Q: What is the target, and what is the starting design?

A: The target is a DUF7344 domain-containing protein: MNSDTTNAEQGSGDGSLPPNEIFDLLLNRRRRHALYFLSRRVGAVSIEELADGIAHREGTKRPDDRERISTGLHHIHLPKLVEAKVVTYDPATERVERLPACERLDPYLELAETDDLVHSPCPK

The binder starts as this 65-residue minibinder: DEKERAEIEAMAEAARAMRDRLSPETFLRFLELMKKMYKSPEFQRYFTEEIEEAREELRRRRRRR

Modelled complex:
Amino acid sequence: MNSDTTNAEQGSGDGSLPPNEIFDLLLNRRRRHALYFLSRRVGAVSIEELADGIAHREGTKRPDDRERISTGLHHIHLPKLVEAKVVTYDPATERVERLPACERLDPYLELAETDDLVHSPCPK
Amino acid sequence: DEKERAEIEAMAEAARAMRDRLSPETFLRFLELMKKMYKSPEFQRYFTEEIEEAREELRRRRRRR
């Protein structure tokens, strides 16, 4: 039978992201890299682990670059992800964990990551 | 009524920004996936139209000089 929506899971902000939020969350490259890292992990990760993972993917090994990434996570990217209810952030432990709603981003993340691989990195 | 128009307009702006960040092929696949996820008639109409436009753009790029 035709089913328009899943009533039990249709809570606004619980398990459904509007399309414009998906676009907005995935617009920023560093935010995508954070999400890629989280998608490969089980459980909560520290911001330090997350910043290290992003730095490694970006090919930077300098401690200053990791600090810049961590600062951006604290002030820009995690607030957006928490507001969208796709992750939790515990400021006391400085740990980040995916929420169930984040799974809705996974197919989009796969497409975006594949796009980078298929079309080659920018020849910088 | 007007809320629906504003919602579609906000989505169109966001989609336009994302289109510039992805290859045309990947953006088309984004739209196709969103059409599967969002079943409301207004979203269905929007995504159907955008998918056709994205497909047409890909055809133009293959022919264009």

All structures and outcomes here are computed by a structural model, so they are plausible predictions that no experiment has verified.

Q: How does the binder sit?

A: Its first two helices cover a largely nonpolar target patch that includes P19, I22, F23, L26, L27, Y108 and L111. The loop between them meets target D115, while the next loop and helix 3 lie by target P19. This design is the current lead as the rounds begin, and every mutation is in the binder.

Q: Tell me what A17F with S23Y does to predicted affinity.

A: Lowers it. In helix 1, F17 touches target L27 just as alanine does. In the first loop, Y23 keeps the backbone hydrogen bond to target D115 but loses the one from serine's side chain. Binder R21 also loses its bond to the backbone of target L27. Either mutation could be responsible.

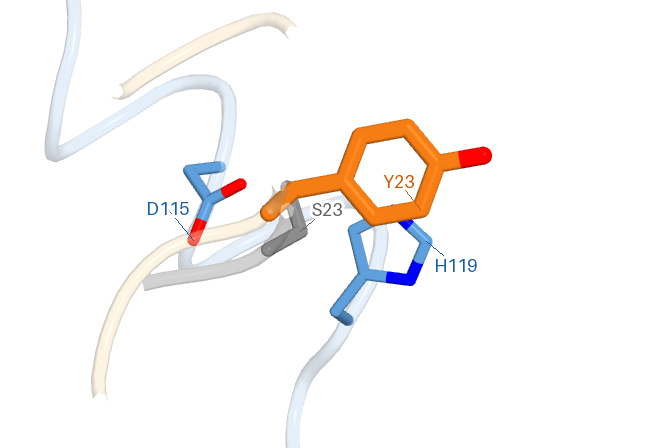
S23Y beside target D115 and H119, with the old side chain gray, the new one orange and target residues blue. These views use one predicted model apiece and draw its polar contacts as dashes; the discussion ignores those that don't recur across predictions.

Q: Claim: the F30W, F47T variant is a better binder than the current lead. Agree or disagree?

A: Disagree; it is predicted to bind worse. F30, in helix 2, nestles among target F23, L26, Y108, L111 and A112. Tryptophan adds a hydrogen bond to the Y108 backbone but gives up A112. In helix 3, the smaller T47 loses phenylalanine's contact with target P19.

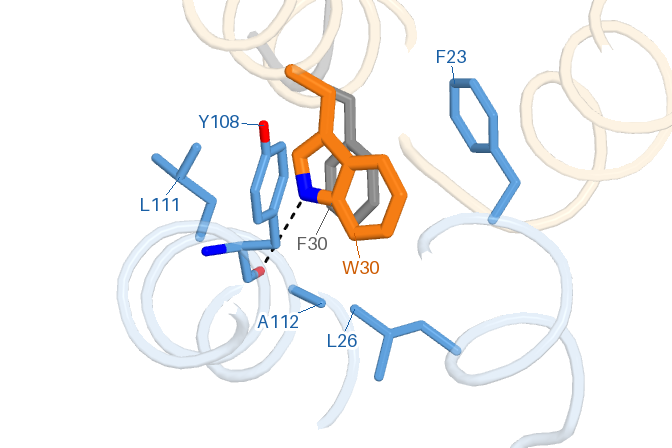
F30W with target F23, L26, Y108, L111 and A112.

Q: Hypothetically, would R21M plus M34W make binding worse or better?

A: Far worse, by prediction, and the model cannot place this variant reliably. In the lead, R21 of helix 1 bonds to the backbone of target L27, and M34 of helix 2 fits against target P19, I22, F23 and Y108. Methionine cannot donate that bond, and tryptophan may be too bulky.

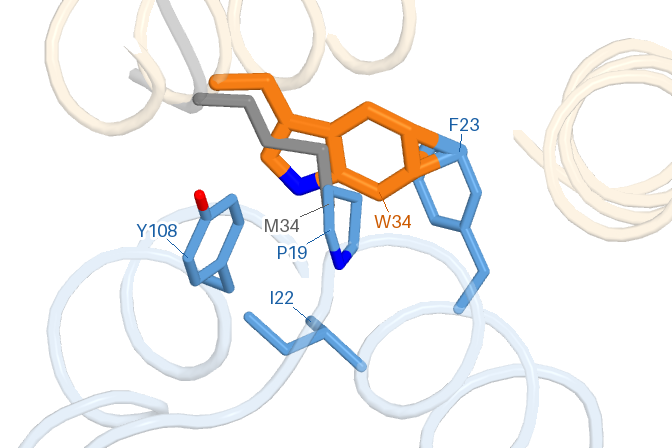
M34W with target P19, I22, F23 and Y108.

Q: Would S23V alone bind better or worse than the current lead?

A: It is expected to bind worse. Valine touches target D115 and H119 and keeps the backbone bond, but has no hydroxyl to offer the aspartate. Tyrosine misses that side-chain bond too, suggesting that this loop position needs a short hydrogen-bond donor.

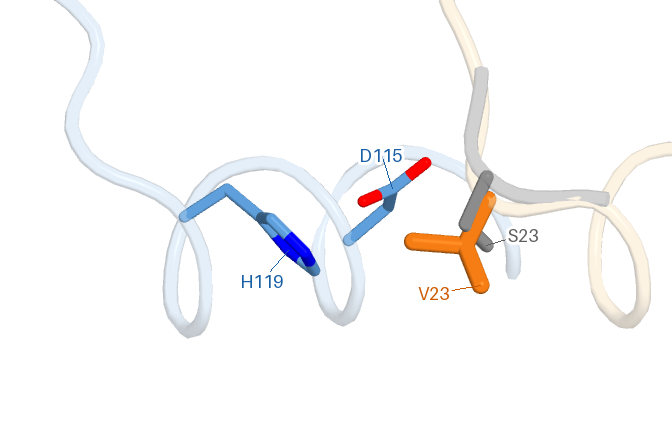
S23V with target D115 and H119.

Q: What do F30I and M34R together do to affinity?

A: They sharply lower it in the model. I30 no longer reaches target L26 or A112. R34 keeps methionine's neighbors and bonds to the backbone of target P19, but brings charge into a nonpolar area. Helix 1 seems to shift too: binder A10 gains target N20, while A14 and R21 lose packing.

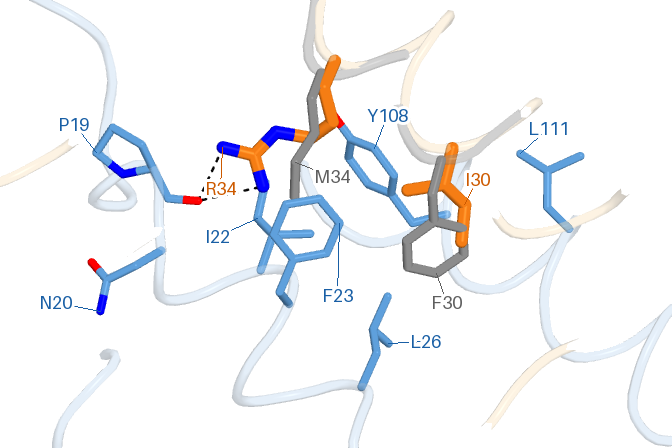
M34R and F30I with target P19, N20, I22, F23, L26, Y108 and L111.

Q: Suppose I claim that A15I beats the current lead. Do you agree?

A: No, predicted binding is weaker. Both residues touch target F23 from helix 1, but with isoleucine, binder A14 loses target N20 and binder R21 stops resting on target L27. The larger side chain may wedge the helix away.

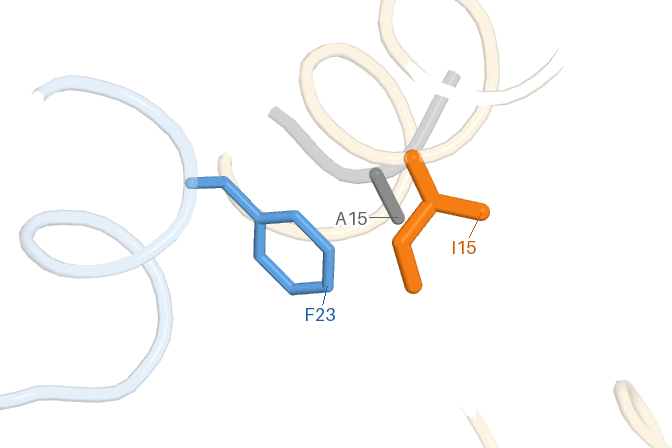
A15I with target F23.

Q: Would A17V make the binder worse or better?

A: Worse, the model says. Valine still meets target L27, but the same A14 and R21 contacts disappear. Like phenylalanine here, it adds bulk without finding a new partner, so alanine probably suits this close approach.

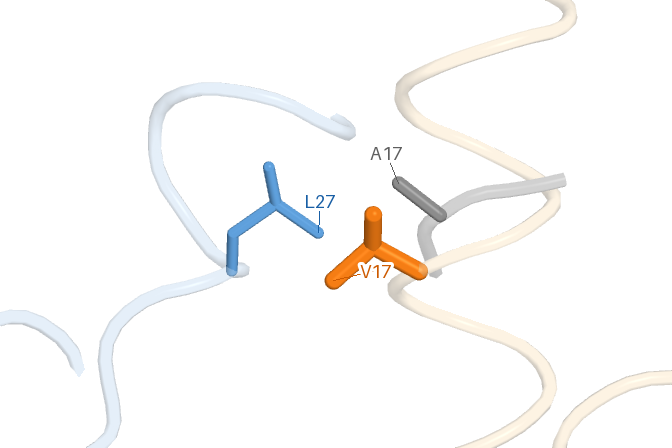
A17V with target L27.

Q: Would Y38F with F47W bind better or worse than the current lead?

A: Neither; the prediction is about the same. In the second loop, F38 keeps tyrosine's packing on target L17, P18, P19 and I22 but loses the hydrogen bond to the L17 backbone. W47 keeps target P19 and adds F23. The bond may be dispensable, or the two changes may cancel. The lead stays.

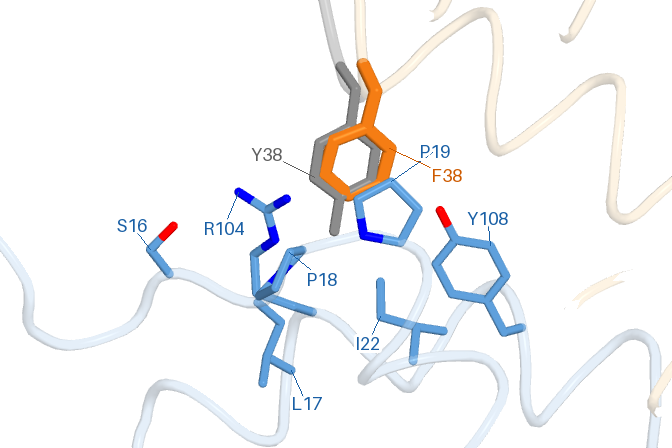
Y38F with target S16, L17, P18, P19, I22, R104 and Y108.

Q: Tell me what L33W and Y38M do to affinity.

A: Predicted affinity falls steeply, and no dependable binding arrangement emerges. In the lead, L33 of helix 2 lies against target P107 and Y108. Tryptophan might crowd them, and methionine at 38 removes the ring that covers target P18 and P19. Both explanations are guesses.

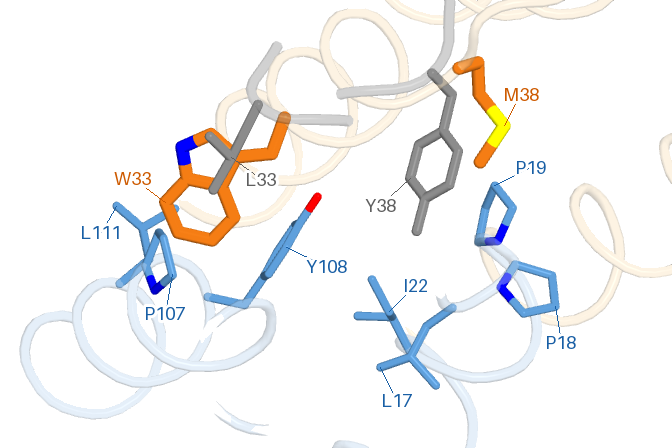
L33W and Y38M laid onto the earlier design's pose, with target L17, P18, P19, I22, P107, Y108 and L111.

Q: Claim: R21Y with F30Y improves on the current lead. Agree or disagree?

A: Disagree; modelled binding is much worse. Y21 loses arginine's hold on target L27 and only grazes target R32 and D115. Y30, like tryptophan, bonds to the backbone of target Y108 and loses A112. Neither variant with that extra bond comes out ahead.

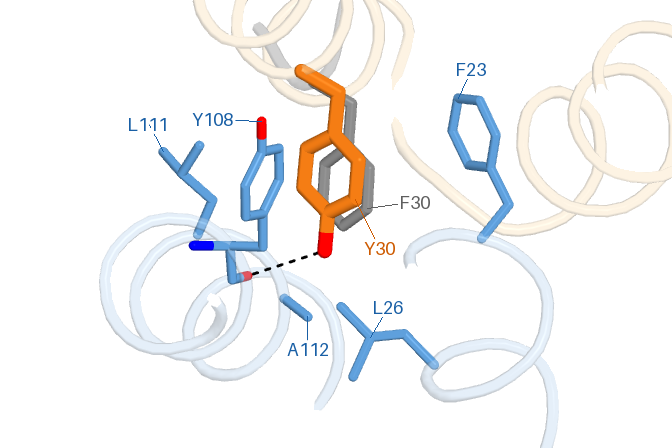
F30Y with target F23, L26, Y108, L111 and A112.

Q: Hypothetically, would K39E hurt or help?

A: Neither, as far as the model can tell. Lysine and glutamate both lack a lasting target contact from this loop position, which probably explains why reversing the charge matters so little. The lead keeps K39.

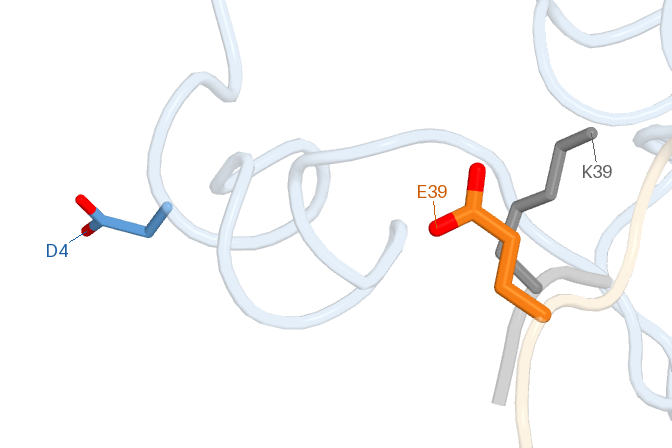
K39E with target D4.

Q: Would F30L bind better or worse than the current lead?

A: Worse, by prediction. Leucine retains target F23 and Y108 but loses L26, L111 and A112. Being nonpolar is apparently not enough; phenylalanine's broad ring seems needed to span both target helices.

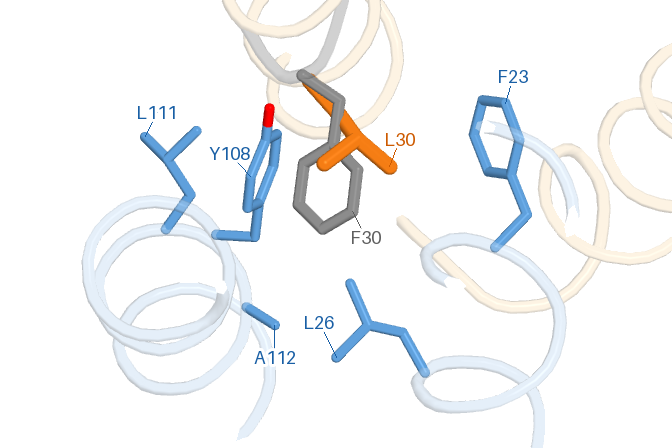
F30L with target F23, L26, Y108, L111 and A112.

Q: What does A15F plus A17P do to affinity?

A: It is predicted to lower it greatly. F15 still touches target F23, and P17 target L27, so the contacts don't explain the drop. Proline tends to disrupt a helix, and a large ring at 15 may crowd the interface.

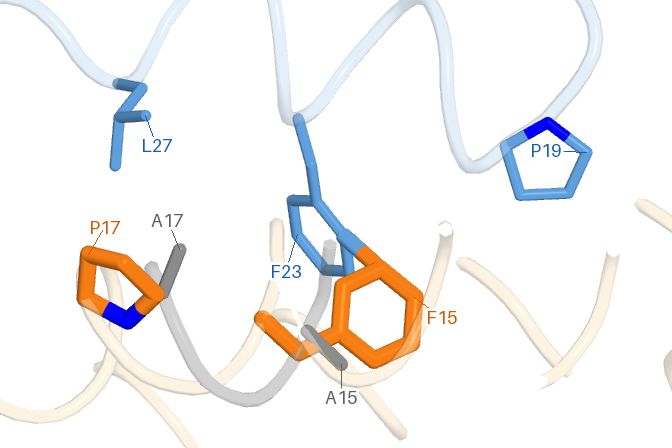
A15F and A17P with target P19, F23 and L27.

Q: Claim: the E4I, L33Q variant binds better than the current lead. Agree or disagree?

A: Agree, it is predicted to bind better, and it becomes the current lead. Position 4, early in helix 1, has no stable target contact before or after. Q33 touches target P107 and Y108 as leucine does, and binder R21 loses its hydrogen bond. These contacts don't account for the gain, and neither mutation can be credited alone.

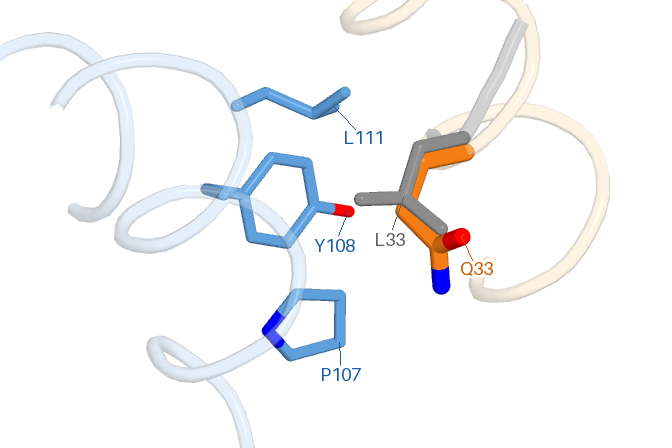
L33Q with target P107, Y108 and L111.

Q: Would Y38H make this binder worse or better?

A: Worse, in the model. Histidine holds only target P19, losing L17, P18, I22 and the backbone bond. Since phenylalanine preserves the packing, a larger, less polar ring probably fits this stretch better.

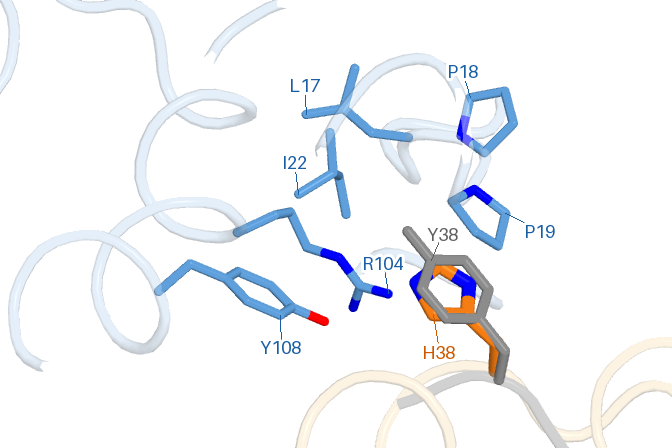
Y38H with target L17, P18, P19, I22, R104 and Y108.

Q: On this lead, would F30L bind better or worse?

A: Worse again, by prediction. Leucine once more reaches only target F23 and Y108. Binder R21 regains its backbone bond and binder L22 picks up target A112, but these apparently cannot replace the ring's packing.

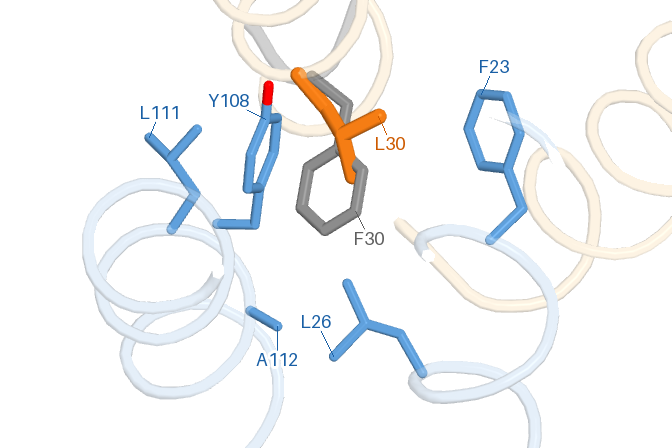
F30L with target F23, L26, Y108, L111 and A112.

Q: Tell me what R21L with F47Y does to affinity.

A: It lowers the predicted affinity. In this lead, R21 only brushes target L27 and D115, whereas leucine rests against L27 but cannot donate a side-chain hydrogen bond. Y47 nearly loses phenylalanine's contact with target P19. Their separate effects are unknown.

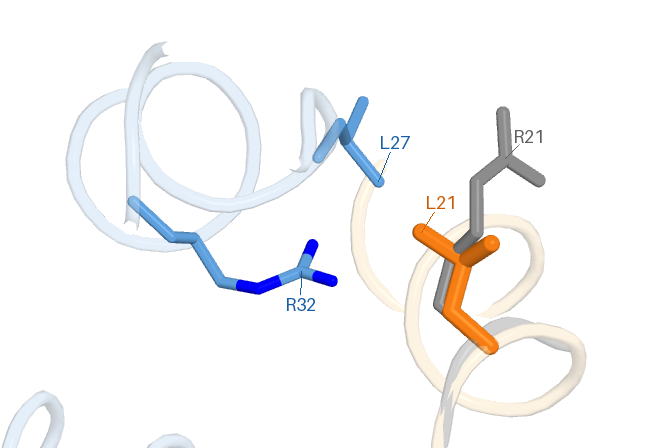
R21L with target L27 and R32.

Q: Claim: M11L is a better binder than the current lead. Agree or disagree?

A: Agree; modelled binding improves, and M11L is carried forward. From helix 1, methionine touches only target P19, while leucine also meets N20 and F23. Binder F27 regains contact with target F23 as well. The branched side chain probably fills this space more snugly.

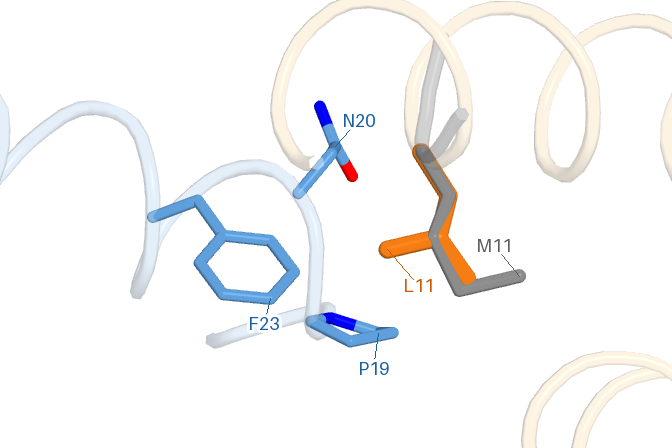
M11L with target P19, N20 and F23.

Q: Hypothetically, would M18L with M37H make binding worse or better?

A: It is expected to be worse. In helix 1, L18 keeps target F23 and L27 but lacks methionine's reach to L26. At the end of helix 2, H37 trades packing on target R104 and Y108 for a hydrogen bond to Y108. Binder F27 also loses target F23. The combined loss of packing is a plausible cause.

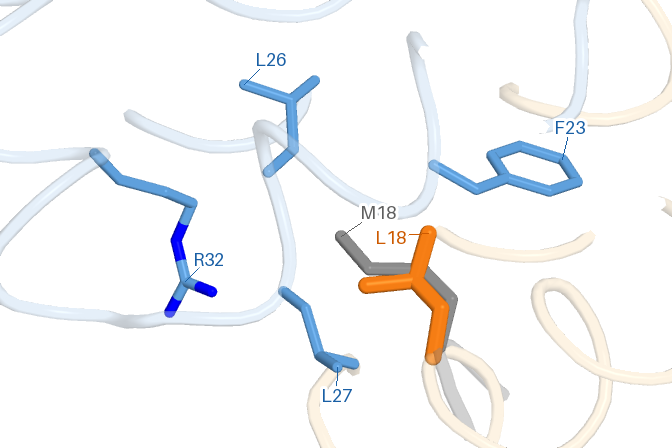
M18L with target F23, L26, L27 and R32.

Q: Which design is best overall?

A: The one carrying E4I, L33Q and M11L, predicted to bind far better than the start, with a confidently modelled interface: DEKIRAEIEALAEAARAMRDRLSPETFLRFLEQMKKMYKSPEFQRYFTEEIEEAREELRRRRRRR

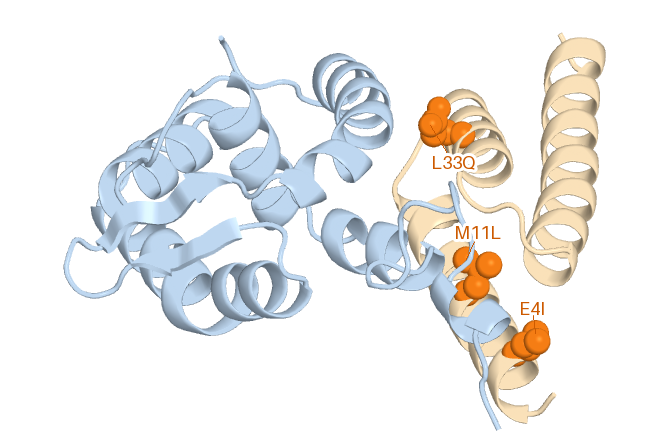
The final complex, with the target pale blue, the binder pale orange and side chains that differ from the start as orange spheres.

Q: What does this target want from a binder?

A: The predictions favor close nonpolar packing around target P19, F23 and Y108. On the binder, that means phenylalanine at 30, leucine at 11 and a tyrosine or perhaps phenylalanine ring at 38. Methionines at 18, 34 and 37 and phenylalanine at 47 complete the surface, though they are only ever changed alongside other mutations. Alanine suits 15 and 17, where helix 1 runs close to the target.

At the edge, the predictions favor serine at 23 for bonding to target D115, which binder T26 also engages. Arginine stays at 21, bonded to the backbone of target L27 in the final design. I4 and Q33 are supported only as a pair, and 39 tolerates either charge.

They argue against shrinking the rings at 30 and 38 or adding bulk at 15 and 17. More tentatively, they discourage proline within helix 1, tryptophan at 33 or 34, charge at 34, and trading packing for an extra hydrogen bond.